# Changing a minibinder against a bacterial cellulose binding domain-containing protein

The target is a bacterial cellulose binding domain-containing protein.

Target sequence: HMKIELKYKNGRTNVNTDTIYPMFTIVNKGNQKVKLSNIKIRYYYTKEGNASETFWCDYFTKGSSNVIGSFAKLNNDKNNANSYLEISFSDAAGEIGAGESVELSVGFAKNDWSQYNQKNDYSYSSSTTYFSWNKVTLYVSGKLVFGKEP

Starting binder: QEFDLEAFASLSPEEQREKAVAAARDLLENGPTPESAELARLIYAKPPDNIQEFANRLESLVGQLAGPEAAEEVRRMGVTEEQADRIEDAVRR

Predicted structure:
Amino acid sequence: HMKIELKYKNGRTNVNTDTIYPMFTIVNKGNQKVKLSNIKIRYYYTKEGNASETFWCDYFTKGSSNVIGSFAKLNNDKNNANSYLEISFSDAAGEIGAGESVELSVGFAKNDWSQYNQKNDYSYSSSTTYFSWNKVTLYVSGKLVFGKEP
Amino acid sequence: QEFDLEAFASLSPEEQREKAVAAARDLLENGPTPESAELARLIYAKPPDNIQEFANRLESLVGQLAGPEAAEEVRRMGVTEEQADRIEDAVRR
Repeated sequence: HMKIELKYKNGRTNVNTDTIYPMFTIVNKGNQKVKLSNIKIRYYYTKEGNASETFWCDYFTKGSSNVIGSFAKLNNDKNNANSYLEISFSDAAGEIGAGESVELSVGFAKNDWSQYNQKNDYSYSSSTTYFSWNKVTLYVSGKLVFGKEP
Repeated sequence: QEFDLEAFASLSPEEQREKAVAAARDLLENGPTPESAELARLIYAKPPDNIQEFANRLESLVGQLAGPEAAEEVRRMGVTEEQADRIEDAVRR
């Protein structure tokens, strides 16, 4: 049976910052492999201003080139979020085997380099060690498997 | 031939690939220059801890901007310690 846990730590805890660096571990606690191309992760935050954003991946156990980021607005900005980063994976990323964990480090910035204020972002935590964090969400084939949406 | 992210978005996919790869090559060989300055800024927004992180971020940026084929071209270029050090020194100024 499919059972996936998402752990999070903060790669840059500064409240006012021009870049946000969420870091994740995906743990397949199930007894079946899972295709990474079927997984999506969302990190929820508040964006001020209208500048577009740029995403990058610093590290991924299955290859940083296999990690894709996209940005979306939330229609309702309750619970300290009006935007999310959605992380997805190419077919070349392969699979997470039963009992396997993979690690992912990413970053993003606004293209006008204006600052974020992380203080009240829904997904913000100041933890610099990995923990199971239910304010980031993971989907498998479009179904919410871990976490709570804002 | 300056690199502007807003203008970049209006290019055709082929033009985007060519321009992103050219900016990355310019960064590594000559940079930062006006063509590669934005890539340098994105890389050093949080300075890479080591050459592998530098290389990963450059490849990822090109891949996000212009797709996997462009990222592969950049990965094949490789990054040397001397290039990374020169670029870091230039960005610090």

All structures and binding changes here are computational predictions, not measurements.

## Trial 1: Glu6Asp, Ala45Ser, Lys46Arg

In the binder, Glu6 has no steady partner, while loop residue Ala45 touches target Arg12 and Trp113, and Lys46 lies against target Arg12 and Tyr21. The changes give a predicted loss, so the starting design remains the incumbent.

Ser45 adds a hydrogen bond to target Tyr21 and Arg46 a salt bridge to target Asp58, while Asp6 only grazes the surface. Binder Asn56 stops packing against Asp58, but the contacts do not clearly explain the loss.

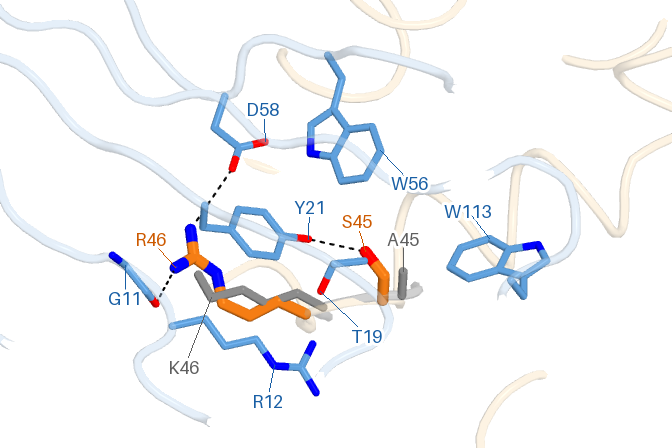
Ala45Ser and Lys46Arg, with old side chains gray, new ones orange, and target residues including Arg12, Tyr21 and Asp58 blue. These views use one predicted model apiece and draw its polar contacts as dashes; the text follows the consensus of the predictions, so the two can differ.

## Trial 2: Arg41Leu, Arg57Asn, Gln64Lys

Binder Arg41 rests on target Trp113, Arg57 engages target Trp56 and Asp58, and Gln64 touches target Phe55 and hydrogen-bonds to the Val67 and Gly69 backbone. The modelled interaction gets much weaker.

No reliable binding pose emerges. Losing the Arg57 salt bridge to Asp58 is one plausible cause.

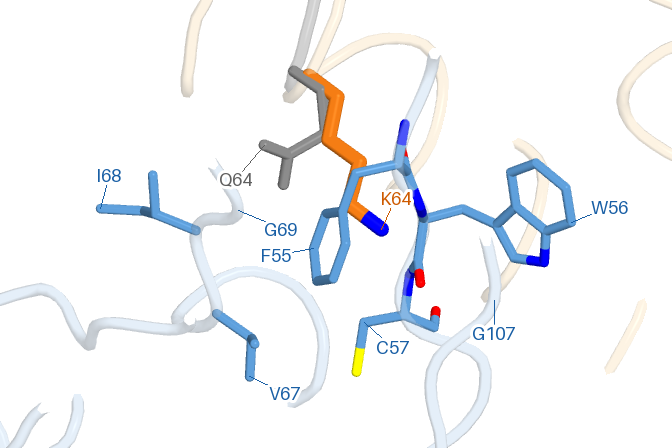
Gln64Lys overlaid on the incumbent's pose, near target Phe55, Val67 and Gly69.

## Trial 3: Glu38Lys, Leu61Phe, Gln64Met

Binder Glu38 hydrogen-bonds to target Trp113, Leu61 sits against target Trp56, and Gln64 bonds to the target backbone. This set is predicted to be severely damaging.

The binder's placement becomes uncertain. Lysine cannot accept a hydrogen bond from tryptophan, and phenylalanine may crowd Trp56, but the effects cannot be separated.

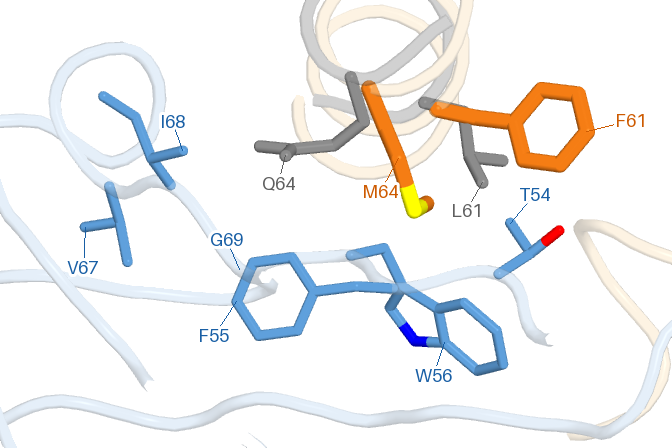
Gln64Met and Leu61Phe overlaid on the incumbent's pose, near target Phe55 and Trp56.

## Trial 4: Glu38Gln, Glu59Arg, Gln64Ser

Binder Glu38 and Gln64 hydrogen-bond to target Trp113 and the target backbone respectively, whereas Glu59 merely brushes target Ser65. The changes are predicted to diminish binding.

Gln38 and Arg59 make only glancing contact, and the binder's new Ser64 bonds to the backbone of target Phe55. Looser contact at positions 38 and 64 may outweigh what the binder's loop gains with target Thr19 and Tyr21.

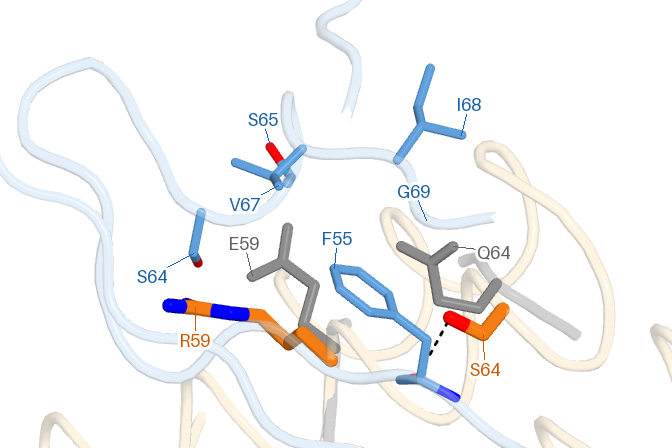
Gln64Ser and Glu59Arg with target Phe55, Ser64 and Ser65.

## Trial 5: Ala45Glu, Asn56Asp

Binder Ala45 nestles against target Trp113, and Asn56 hydrogen-bonds to the backbone of target Asp58. A large predicted loss follows.

There is no dependable pose to inspect. Glutamate may be too large for the alanine's site, and aspartate would put a negative charge beside Asp58.

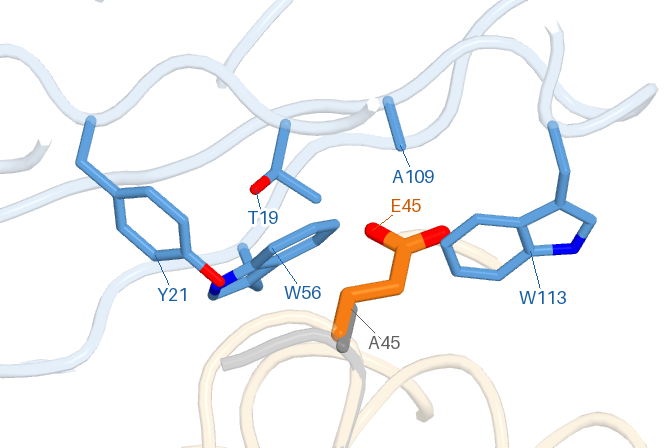
Ala45Glu overlaid on the incumbent's pose, near target Thr19, Tyr21 and Trp113.

## Trial 6: Arg41Glu, Ala45Asp, Glu53Lys

Binder Arg41 and Ala45 both lean on target Trp113, while binder Glu53 sits near the like-charged target Asp58. Binding is predicted to diminish sharply.

The model cannot place this variant with confidence. Lysine should suit Asp58, so the two carboxylates beside the tryptophan ring are the likelier problem.

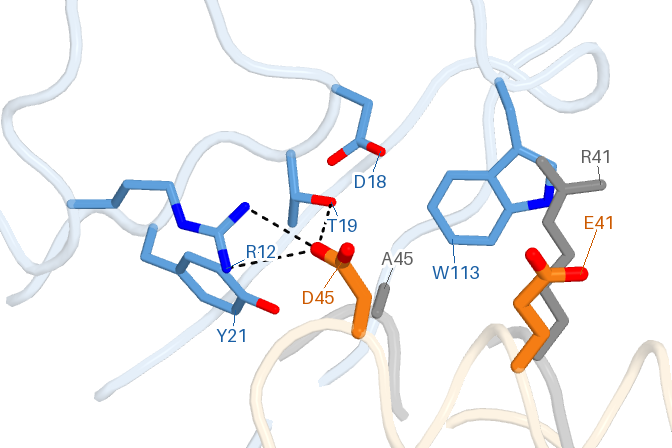
Ala45Asp and Arg41Glu with target Arg12, Asp18 and Trp113.

## Trial 7: Leu42Val, Glu59Lys, Leu61Phe

Binder Leu42 contacts target Thr54 and Trp113, Leu61 contacts target Trp56, and Glu59 is peripheral. The modelled interaction becomes far weaker.

The bound arrangement is unresolved. Shortening one leucine and enlarging the other may spoil the fit around the tryptophans, although Leu61Phe again comes with other changes.

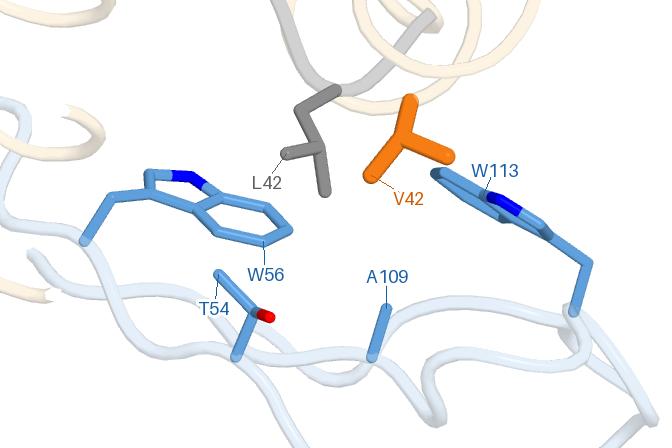
Leu42Val overlaid on the incumbent's pose, near target Thr54, Trp56 and Trp113.

## Trial 8: Leu42Arg, Leu61Val

Only the two binder leucines change here, Leu42 beside target Thr54 and Trp113, and Leu61 beside target Trp56. The pair is predicted to be highly damaging.

No convincing pose remains. Arginine would probably bury a charge in hydrophobic packing, while valine has less reach than leucine and is less comfortable in a helix.

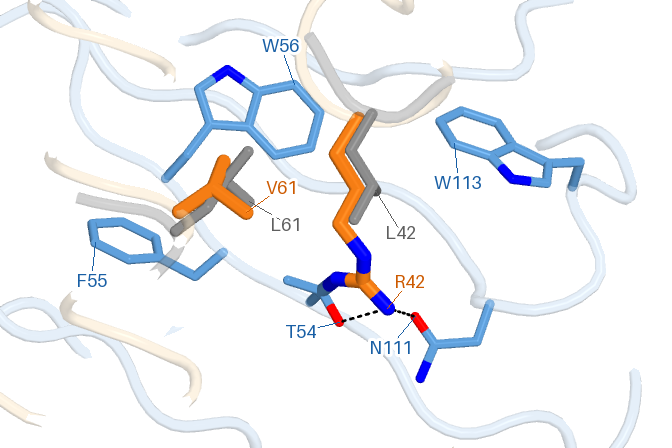
Leu42Arg and Leu61Val with target Thr54, Trp56 and Trp113.

## Trial 9: Arg57Asn

Binder Arg57 lies against target Trp56 and forms a salt bridge with target Asp58. This single change brings a large predicted loss.

The pose is again unreliable. Asparagine is short and neutral, so it probably replaces neither contact, and it could by itself account for trial 2.

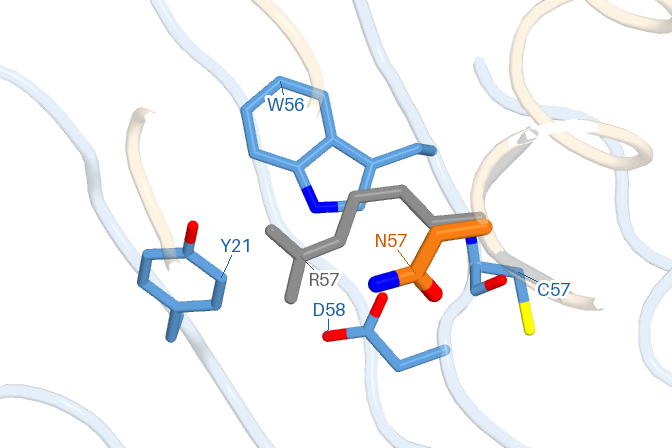
Arg57Asn overlaid on the incumbent's pose, near target Trp56 and Asp58.

## Trial 10: Lys46Arg, Glu53Thr

Binder Lys46 touches target Arg12 and Tyr21, and binder Glu53 holds its negative charge near target Asp58. The changes are predicted to boost binding, and this design becomes the incumbent.

Arg46 keeps the Tyr21 contact, hydrogen-bonds to the backbone of target Gly11 and forms a salt bridge with Asp58. Thr53 still touches Asp58, without the repulsion. Better charge matching is the likely reason, though Arg46 also featured in trial 1 and cannot take the credit alone.

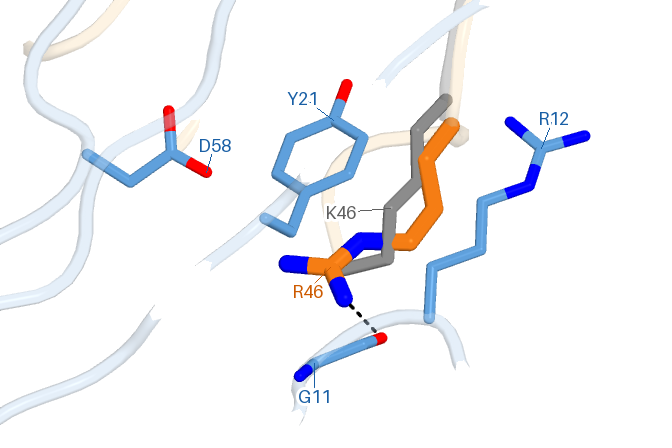
Lys46Arg with target Gly11, Arg12, Tyr21 and Asp58.

## Trial 11: Arg57Lys, Glu59Ile, Ser60Gly

Binder Arg57 pairs with target Asp58, and Glu59 skims target Ser65. Binder Ser60 touches target Trp56 and bonds to the Cys57 backbone. Against the new incumbent, the predicted loss is large.

The variant has no trustworthy pose. Lysine keeps the charge but not arginine's flat head group, and glycine removes a hydroxyl and may loosen the helix.

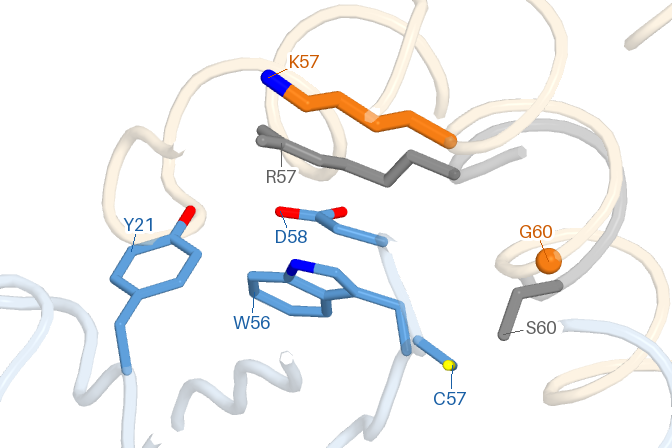
Arg57Lys and Ser60Gly overlaid on the incumbent's pose, near target Trp56, Cys57 and Asp58.

## Trial 12: Glu6Asp, Phe8Leu, Gln64Asn

Binder Glu6 and Phe8 make no lasting target contact. In the incumbent, Gln64 touches target Phe55 and bonds to the Val67 backbone. The set is predicted to be advantageous, and all three changes carry forward.

Asp6 hydrogen-bonds to target Asn111, Asn64 keeps glutamine's contacts and adds a bond to the target's Gly69 backbone, and Leu8 stays off the interface. These gains may outweigh two lost links, from binder Ala45 to target Arg12 and from binder Arg46 to target Asp58.

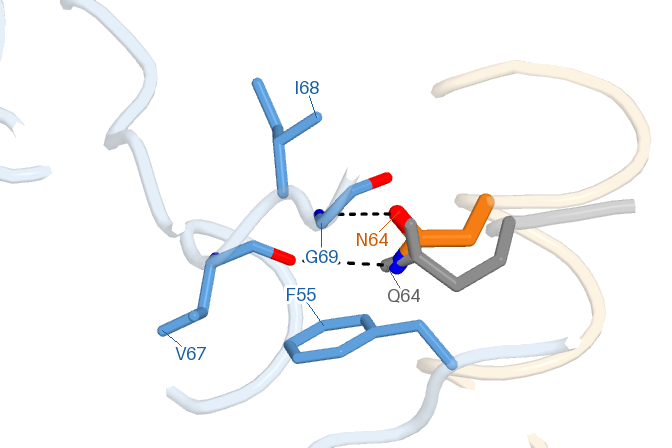
Gln64Asn with target Phe55, Val67 and Gly69.

## Trial 13: Leu5Tyr, Asn56Tyr, Arg57Ser

Binder Leu5 touches target Asn111, Asn56 meets target Asp58 and Ser64, and Arg57 spans target Trp56 and Asp58. The modelled interaction gets far weaker.

New contacts cannot be assigned reliably. Given trial 9, removing Arg57 is probably sufficient, which leaves the effect of the tyrosines unknown.

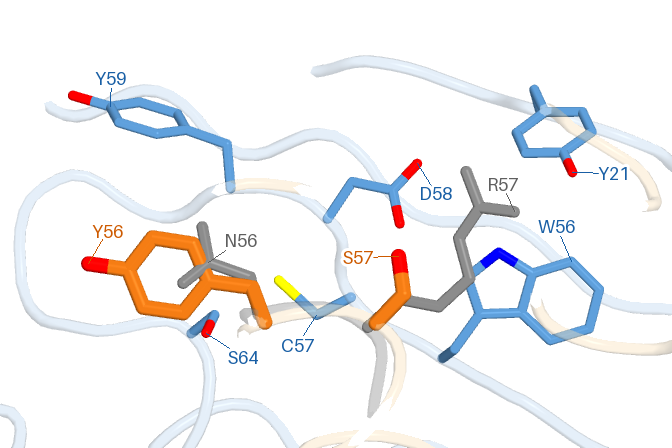
Asn56Tyr and Arg57Ser overlaid on the incumbent's pose, near target Trp56, Asp58 and Ser64.

## Trial 14: Glu38Asn

Binder Glu38 accepts a hydrogen bond from target Trp113. Replacing it is predicted to diminish binding, so glutamate stays.

Asn38 has no consistent partner, probably because it is too short to reach. Binder Ala45 regains its backbone bond to target Arg12, apparently without making up the difference.

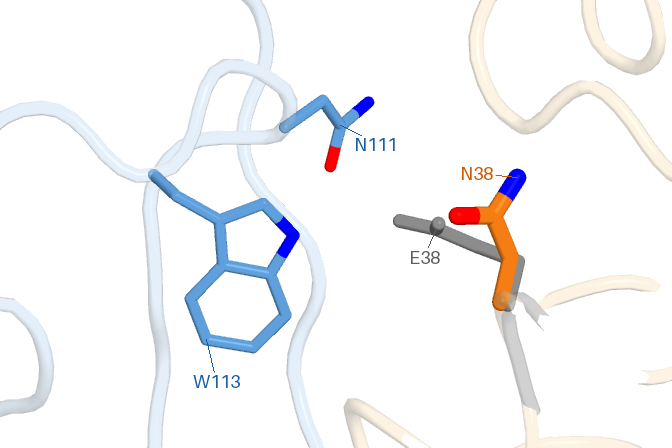
Glu38Asn with target Asn111 and Trp113.

## Trial 15: Asn64Phe

Binder Asn64 touches target Phe55 and hydrogen-bonds to the backbone of target Val67 and Gly69. The change yields a predicted gain and is kept.

Phe64 gives up those bonds and settles against target Glu53, Thr54, Phe55 and Phe71, while binder Ala45 recovers its bond to target Arg12. Covering this partly aromatic patch is probably worth more than hydrogen bonds for which water competes.

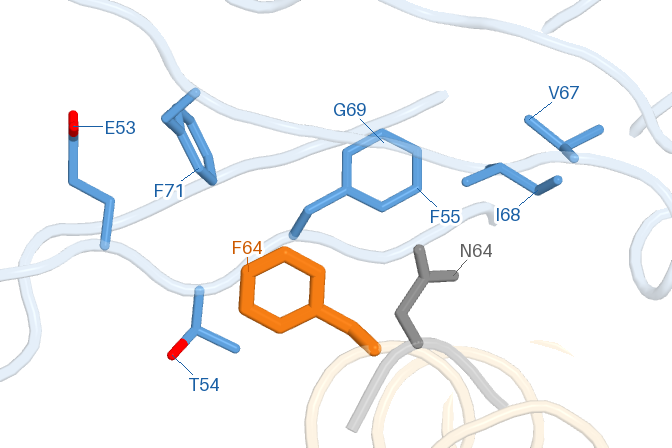
Asn64Phe with target Glu53, Thr54, Phe55 and Phe71.

## The design with Glu6Asp, Phe8Leu, Lys46Arg, Glu53Thr and Gln64Phe

This incumbent is the best design overall, with a confidently modelled interface and a large predicted gain over the start.

Final binder: QEFDLDALASLSPEEQREKAVAAARDLLENGPTPESAELARLIYARPPDNIQTFANRLESLVGFLAGPEAAEEVRRMGVTEEQADRIEDAVRR

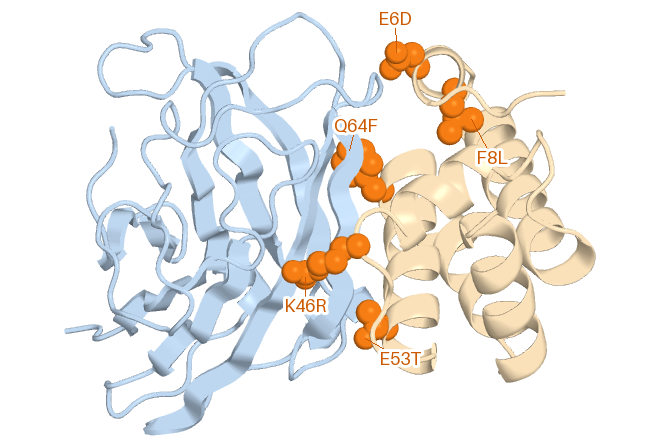
The final complex, with the target pale blue, the binder pale orange and side chains that differ from the start as orange spheres.

## What the target wants

The predictions favor close packing around target Trp56 and Trp113, supplied by binder Arg41, Leu42, Ala45, Arg57, Ser60 and Leu61. Single changes give the firmest evidence, each a preference over asparagine: arginine at binder position 57 to span target Trp56 and Asp58, glutamate at 38 to reach target Trp113, and phenylalanine at 64 to cover target Phe55 and Phe71.

Grouped changes more tentatively favor a binder with neutral Thr53 alongside Arg46, with Asp6 facing target Asn111, and with Asn56 and Ser60 bonding to the target backbone. They argue against acidic side chains near target Asp58 or at binder positions 41 and 45, and against resizing or charging the leucines at 42 and 61.